Designing a minibinder against ribosomal RNA small subunit methyltransferase G

The surface this binder covers is mostly helical, with exposed nonpolar side chains bordered by charged residues and loops. It belongs to an alphaproteobacterial ribosomal RNA small subunit methyltransferase G, and the binder lies across it with four helices in 82 residues. However plausible they look, the structures and binding effects described here are computed predictions, not measurements.

Target sequence: MNLVAASTLKDLWRRHMLDSAQLHRYIPKESRVLVDFGSGAGFPGLVLAIMGVPDVHLVESNQRKCAFLREAARVTHTHVTIHCGRAESLTPWPADVVTARALSSLSLLLEYAEPFLTPKTVCLFPKGRGVKEELMETQKTWKIAFDMLYSVTDTQGTILRLEAISRDRAC

Starting binder: MPRKSRRDLEEDEEILEALERRLGRALLEELFRLLMRHLERAFDEGRPDEEIAEEFGFNPYEFRILEEYKEAYLERRRRRRR

This is the structural model for those sequences.
């Protein structure tokens, strides 16, 4: 009983690891700086750092989650910068890539990301059902170029890639 | 906007294979053991299952798996304390 339950939980965890790793192929080759919002148990930001993204910043406000992230980075010999606090409290810097798997709405994710955006920044957000509705709502206040990429770990899922992001000022 | 092609599907498989090589069995074991230590600490503290699931990135469909492990862990802990 105990061995089966632990093995099942391990397989579930591995699926979350793979679900994060699939984003790596969509990161532009010259990218260096990645900011991950709501990093949680390392998804996707820590996984992408393990995959070789060189300057990964993990933003996480929960102290227990941050403690886990510090230990996970140490165990994996992975260099990351962990920002334990709210995204709104950070002094921003230019990011090449922004990721988030958190359950936040697309509009809220863009609010967090906006101070870090440059004209070349790419956002990669795994999304489930309802992404089309989120896009429609978000485009009321944001000008974005987007692409819906196929997820190999969830045939019904979508990886939303955003570029050329700006707030729609005067419409 | 690029469309998904047969070549793209093969590249997706290559990325998943590369992940397995980079993470390796030993790395996965160490990360998993670390996760389990934090999870078991949360169980020992009596934290609500929904809070634990959210903290460790498990969605609602995965909640039953967490509960089954929790029950086995707490029973094992009870036996060791005797």
């Amino acid at each position: 009983m105990n061995l089966v339950a632990a093995s099942t939980l391990k397989d579930l965890w591995r699926r979350h690891m793979l679900d994060s790793a699939q984003l790596h192929r969509y990161i532009p080759k010259e990218s260096r700086v990645l900011v991950d919002f709501g990093s949680g148990a390392g998804f996707p930001g820590l996984v992408l750092a393990i995959m070789g993204v060189p300057d990964v910043h993990l933003v996480e406000s929960n102290q227990r989650k941050c403690a886990f992230l510090r230990e996970a980075a140490r165990v994996t010999h992975t260099h990351v910068t962990i920002h334990c606090g709210r995204a709104e409290s950070l002094t921003p810097w230019p990011a090449d890539v922004v990721t988030a798997r958190a359950l936040s709405s697309l509009s809220l994710l863009l609010e967090y990301a906006e101070p870090f955006l440059t004209p070349k920044t790419v956002c990669l957000f795994p999304k489930g059902r309802g992404v089309k509705e989120e896009l429609m709502e978000t485009q009321k206040t944001w000008k974005i170029a987007f692409d819906m990429l196929y997820s190999v770990t969830d045939t019904q899922g979508t990886i939303l890639r955003l570029e050329a992001i700006s707030r729609d000022r005067a419409c | 906007m690029p469309r998904k092609s047969r070549r793209d599907l093969e590249e997706d498989e290559e990325i998943l294979e590369a992940l397995e090589r980079r993470l390796g069995r030993a790395l996965l074991e160490e990360l998993f053991r670390l996760l389990m230590r934090h999870l078991e600490r949360a169980f020992d503290e009596g934290r609500p299952d929904e809070e634990i699931a959210e903290e460790f990135g498990f969605n609602p469909y995965e909640f039953r798996i967490l509960e089954e492990y929790k029950e086995a862990y707490l029973e094992r802990r009870r036996r060791r304390r005797r």

Each step makes one or more substitutions in the running best and is compared with it.

1. Binder Glu55, in helix 3, rests against the target's Arg64 and Lys65, so what does Glu55→Gln do? The predicted effect is neutral, and the starting design stays. Gln55 keeps only the contact with Lys65, suggesting that a negative charge here is dispensable despite the basic neighbors.

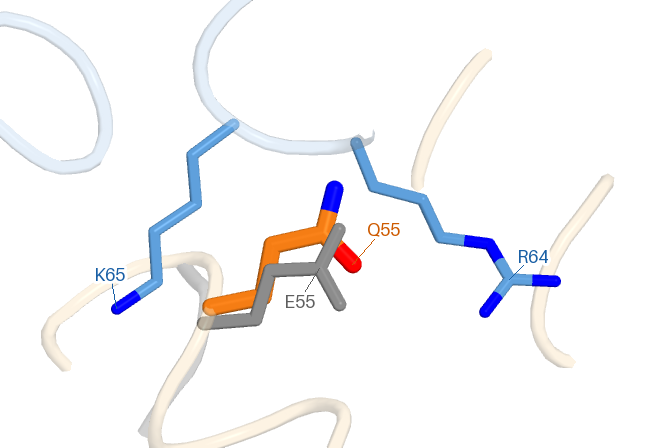
Glu55→Gln beside target Arg64 and Lys65, with the old side chain gray, the new one orange and target residues blue. Throughout, dashed lines are the polar contacts of just the one model drawn; some don't hold up in repeat predictions, and the text doesn't count them.

2. What follows from Arg22→Phe/Phe56→Leu/Ile65→Ser/Glu68→Ile, when Arg22 hydrogen-bonds to the target's Met51 backbone, Ile65 lies on its Thr8 and Leu9, and the other two only graze it? The predicted effect is negative. The binder shifts, with Ser65 bonding to target Asp11 and Ile68 meeting Thr8. Phe22 still touches Met51, but its ring cannot donate the hydrogen bond, which may be part of the cost.

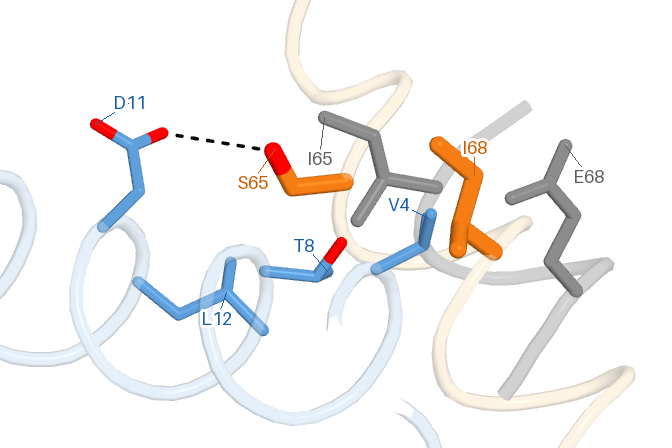
Ile65→Ser and Glu68→Ile near target Thr8, Asp11 and Leu12, with the old binder laid onto the new pose.

3. The backbone of Asp8 bonds to target Arg25, Leu16 touches target Leu18, Glu29 pairs with target Lys10, and Glu20 has no steady partner. How does Asp8→Asn/Leu16→Ser/Glu20→Lys/Glu29→Arg fare? It has a negative predicted effect. Asn8 merely brushes target Tyr150 and the others make no lasting contact, so the lost nonpolar packing and salt bridge are likely causes.

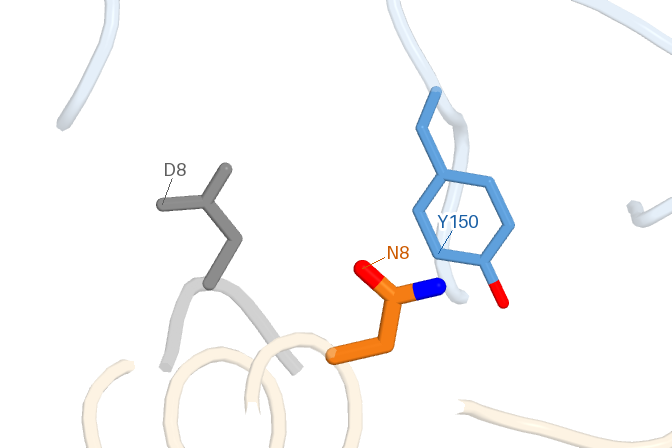
Asp8→Asn near target Tyr150, with the old binder laid onto the new pose.

4. In helix 2, Leu31 meets the target's Trp13, Ala72 and Thr76, and Leu35 its Trp13 and Phe68. Glu54 pairs with target Lys65, while Glu68 skims Ala5. Does Leu31→Phe/Leu35→Glu/Glu54→Arg/Glu68→Gln help? The predicted effect is negative. Phe31 reaches more nonpolar residues, but Arg54 loses the salt bridge. Glu35 hydrogen-bonds to target Trp13, yet placing a charge among aromatic rings probably costs more in lost water than that bond repays.

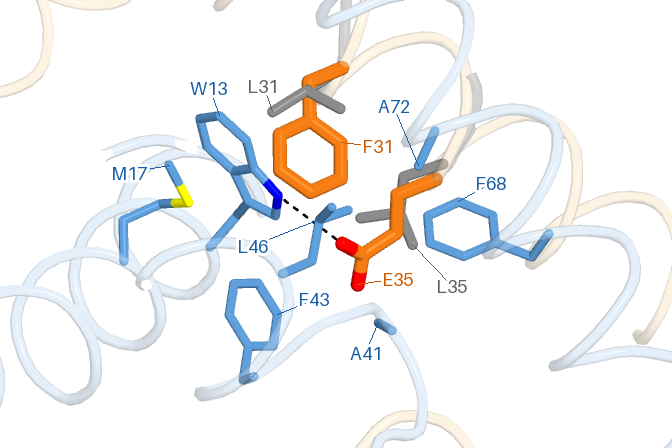
Leu31→Phe and Leu35→Glu among target Trp13, Met17, Leu46 and Phe68.

5. What about Leu19→Met/Leu23→Arg/Leu27→Arg/Phe58→Leu? The three original leucines cover the target's Met17, Leu18, Ala21, Ile50, Met51 and Thr76, and Phe58 its Leu9 and Leu12. Here the predicted effect is strongly negative. The binder adopts a different pose, in which the first three positions have no steady contact and Leu58 hardly any. Two arginines presumably suit this greasy patch poorly.

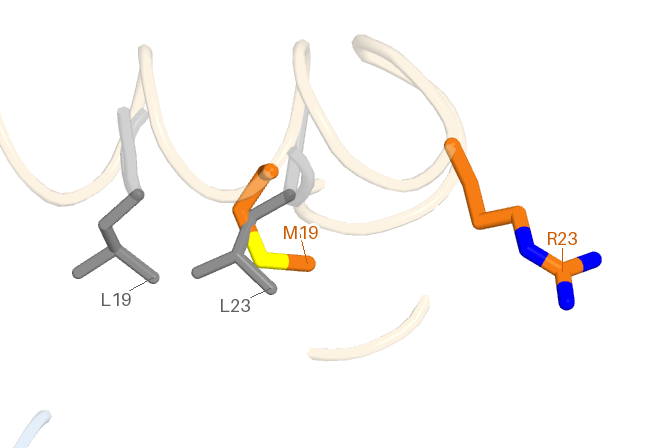
Leu19→Met and Leu23→Arg, with the old binder laid onto the new pose and no target residue close enough to draw.

6. Does Glu54→Gln alone matter, given the salt bridge from Glu54 to target Lys65? The predicted effect is negligible. Gln54 only brushes the lysine, so this ion pair seems to contribute little, as is common where water competes for both charges.

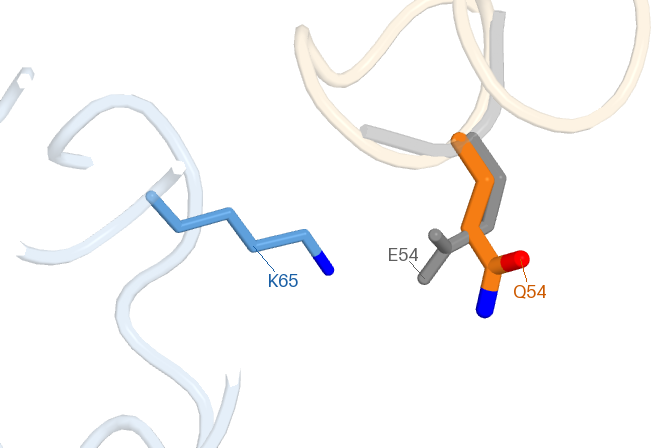
Glu54→Gln beside target Lys65.

7. Arg76, in helix 4, scarcely reaches target Asn2, so what comes of Arg76→Lys? Predicted binding is essentially unchanged. Lys76 settles against target Met1, and either long, basic side chain appears acceptable at this edge.

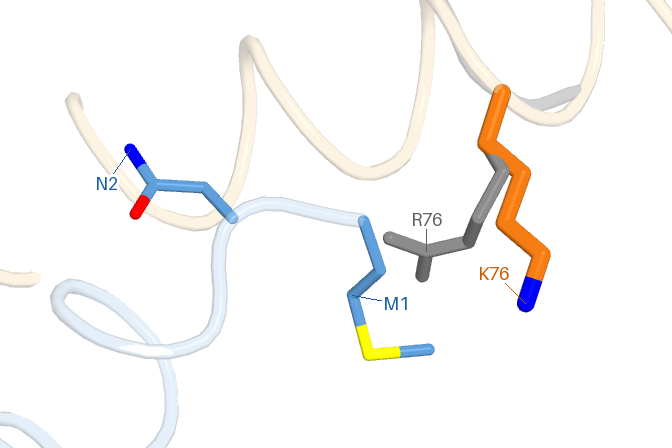
Arg76→Lys near target Met1 and Asn2.

8. Is there room for Ile65→Tyr, where the isoleucine sits on target Thr8 and Leu9? The predicted effect is neutral. Tyr65 keeps Thr8 and trades Leu9 for Leu12, apparently exchanging one nonpolar contact for an equivalent one.

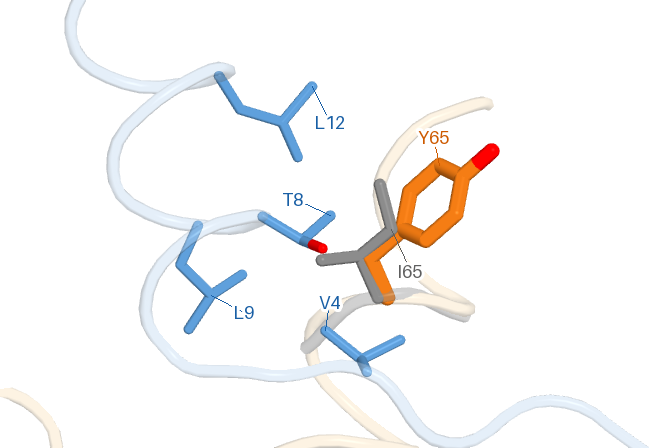
Ile65→Tyr near target Thr8, Leu9 and Leu12.

9. Asp12, in helix 1, forms a salt bridge with target Arg25 and touches Val152. What happens with Asp12→Gln? The predicted effect is positive, and this becomes the running best. Gln12 gives up the ion pair but lies against target Leu18 and Val152, hydrogen-bonding to the latter's backbone, while binder Glu11 also gains contact with Val152. A longer, neutral amide probably suits a site that combines nonpolar side chains with exposed backbone.

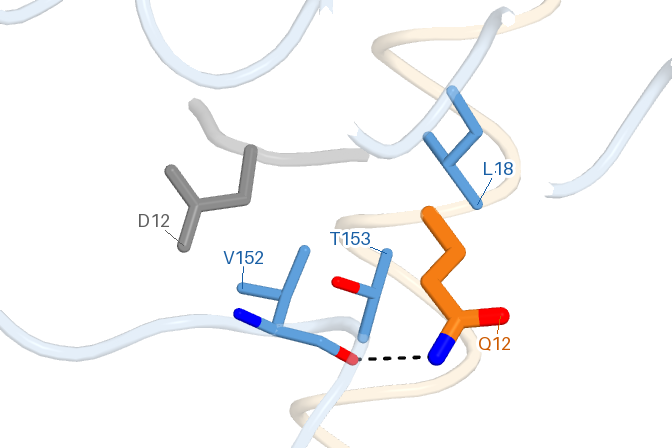
Asp12→Gln near target Leu18, Val152 and Thr153, with the old binder laid onto the new pose.

10. Asp8 now bonds to target Tyr150, His38 bonds to target Glu71, and Phe58 and Tyr69 cover the target's N-terminal stretch, including Leu9. Where does Asp8→Trp/His38→Met/Phe58→Ile/Tyr69→Leu lead? To a strongly negative predicted effect. Trp8 spreads over the target's Tyr150 loop, but Met38 loses the hydrogen bond, Ile58 loses steady contact and Leu69 retains only Leu9. Nearby bonds to target His16 and Arg101 vanish too, suggesting that the two original rings helped seat this side of the binder.

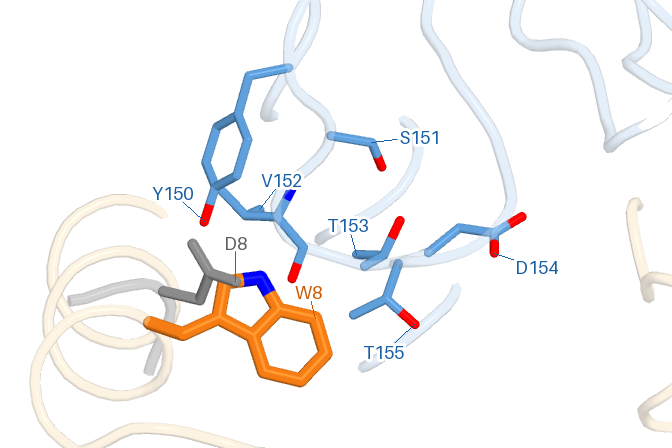
Asp8→Trp along the target stretch from Tyr150 to Thr155.

11. Leu31 currently touches the target's Trp13, Met17, Ala72 and Thr76, so what does Leu31→Tyr offer? Its predicted effect is neutral, and leucine stays. Tyr31 reaches target Leu46 and Phe68 and bonds to the Ala41 backbone, but leaves Trp13 and Ala72. The gains and losses may simply cancel.

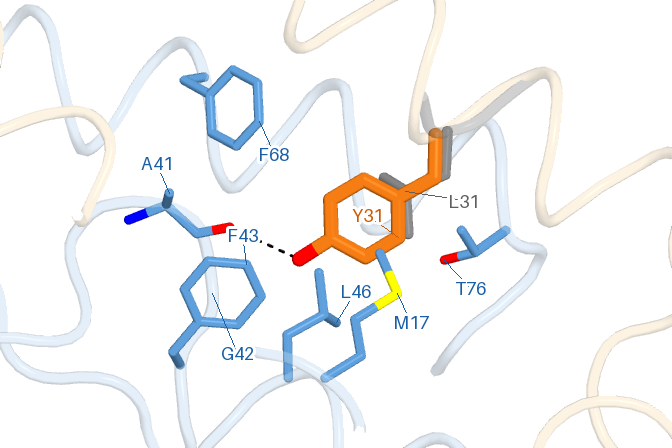
Leu31→Tyr among target Met17, Ala41, Leu46, Phe68 and Thr76.

12. How does the binder take Lys4→Gln/Ala18→Phe/Leu23→His/Leu34→Asn? The first two originals only skim the target, whereas Leu23 rests on its Ile50 and Thr76, and Leu34 on its Phe68, Glu71 and Ala72. The predicted effect is heavily negative. Phe18 gains packing on target Met51 and His23 bonds to the Ile50 backbone, but Thr76 and Ala72 are lost to positions 23 and 34, and binder Arg22 loses its hydrogen bond. Making two interface leucines polar is a plausible cause.

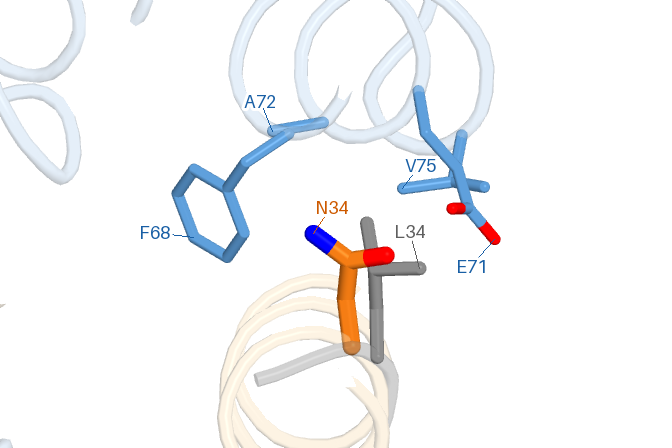
Leu34→Asn near target Phe68, Glu71, Ala72 and Val75.

13. Leu19 nestles among target Met17, Ile50 and Met51, Glu30 grazes target Val75, and Leu34 and Leu35 share target Phe68. What does Leu19→Tyr/Glu30→Trp/Leu34→Asn/Leu35→Ile bring? The predicted effect is strongly negative, and the model cannot place the binder reliably. Crowding by Tyr19 or lost packing in helix 2 could contribute, but there are no dependable contacts to explain the result.

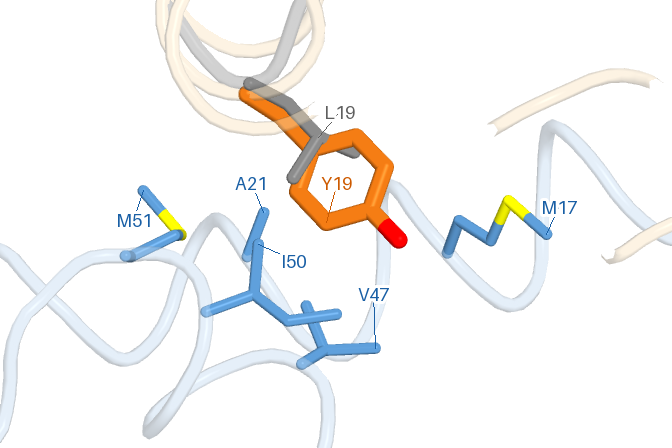
Leu19→Tyr near target Met17, Ile50 and Met51.

14. Gln12 bonds to the target's Val152 backbone, Leu27 touches its Thr76, Glu29 pairs with its Lys10, and Glu62 bonds to its His16. What results from Gln12→Leu/Leu27→Met/Glu29→Tyr/Glu62→Ser? A negative predicted effect. Leu12 preserves the packing and Met27 extends its reach, but both hydrogen bonds and the salt bridge disappear, which likely outweighs the added contact.

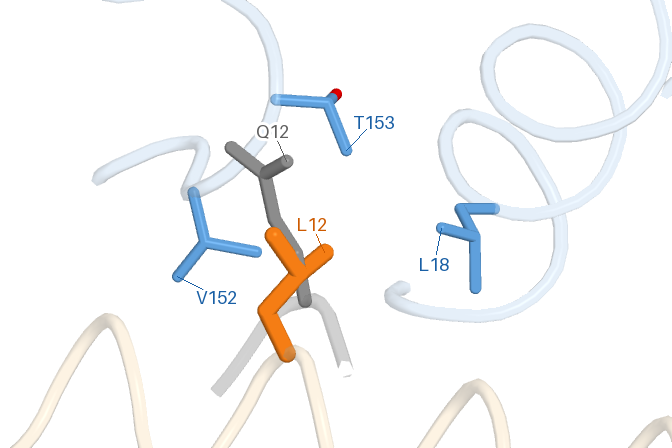
Gln12→Leu near target Leu18, Val152 and Thr153.

15. What is the effect of Glu11→Ile/Gln12→Glu/Ile15→Leu/His38→Arg? Beforehand, Glu11 pairs with target Arg25, Gln12 holds the Val152 backbone, Ile15 covers target Leu18, Ala21 and Gln22, and His38 bonds to target Glu71. The prediction comes out negative. Arg38 gains a salt bridge to Glu71, but Ile11 loses the one to Arg25 and Leu15 leaves Leu18. Glu12 loses the backbone bond, perhaps because a carboxylate cannot donate a hydrogen bond as an amide can.

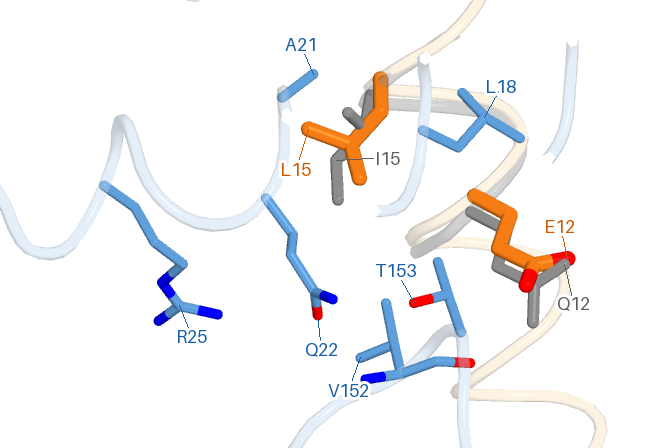
Ile15→Leu and Gln12→Glu near target Leu18, Ala21, Gln22 and Val152.

16. Leu16 touches target Leu18, Leu31 sits by target Trp13 and Met17, Met36 meets target Leu9, and Arg47 lies close to the like-charged target Arg64. How does Leu16→Trp/Leu31→Tyr/Met36→Arg/Arg47→Phe turn out? The predicted effect is positive, and all four are kept. Trp16 spans the target's Arg14, Met17 and Leu18, Tyr31 again bonds to the Ala41 backbone, Arg36 retains Leu9, and Phe47 lies against Arg64 without charge repulsion. Since Tyr31 alone was neutral, the gain probably involves the other substitutions, though none was tested singly.

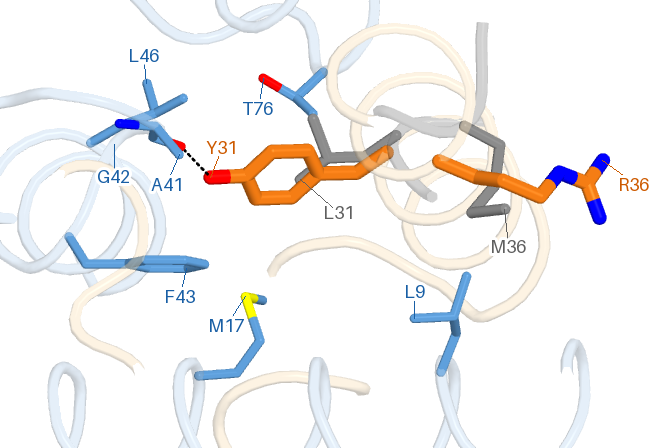
Leu31→Tyr and Met36→Arg near target Leu9, Met17, Ala41 and Leu46.

The best design overall comes from step 16 and carries Asp12→Gln/Leu16→Trp/Leu31→Tyr/Met36→Arg/Arg47→Phe. Its interface is modelled with confidence, and its predicted binding is far better than that of the starting design.

Final binder: MPRKSRRDLEEQEEIWEALERRLGRALLEEYFRLLRRHLERAFDEGFPDEEIAEEFGFNPYEFRILEEYKEAYLERRRRRRR

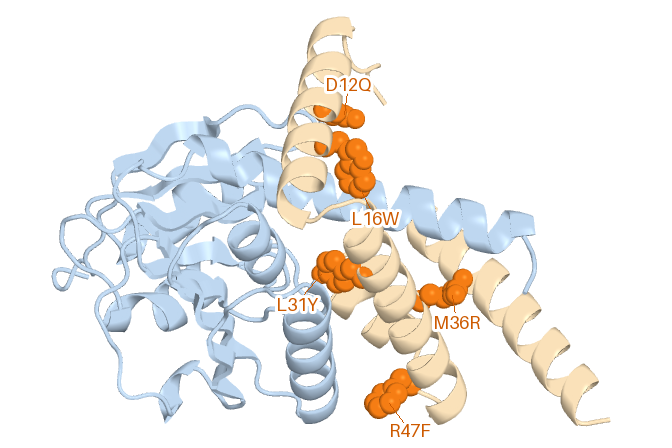
The whole final complex, with the target pale blue, the binder pale orange and side chains that differ from the start as orange spheres.

The predictions favor a nonpolar center: leucines at binder positions 19, 23, 27, 34 and 35, with leucine or tyrosine at 31, covering the target's Trp13, Met17, Ile50, Met51, Phe68 and Thr76. They also favor keeping the rings of binder Phe58 and Tyr69 on the target's N-terminal stretch. Trp16 and Phe47 belong to the best combination, though their separate contributions are unknown.

Around that center, the clearest preference is glutamine over aspartate at binder position 12, reaching the target's Val152 backbone. The hydrogen bonds of binder Arg22 and Glu62 also look worth keeping, while positions 54, 55, 65 and 76 each tolerate a substitution. Judging from steps with several substitutions, the predictions argue against making the central leucines polar or charged, shrinking Phe58, or giving up established hydrogen bonds merely to touch more surface.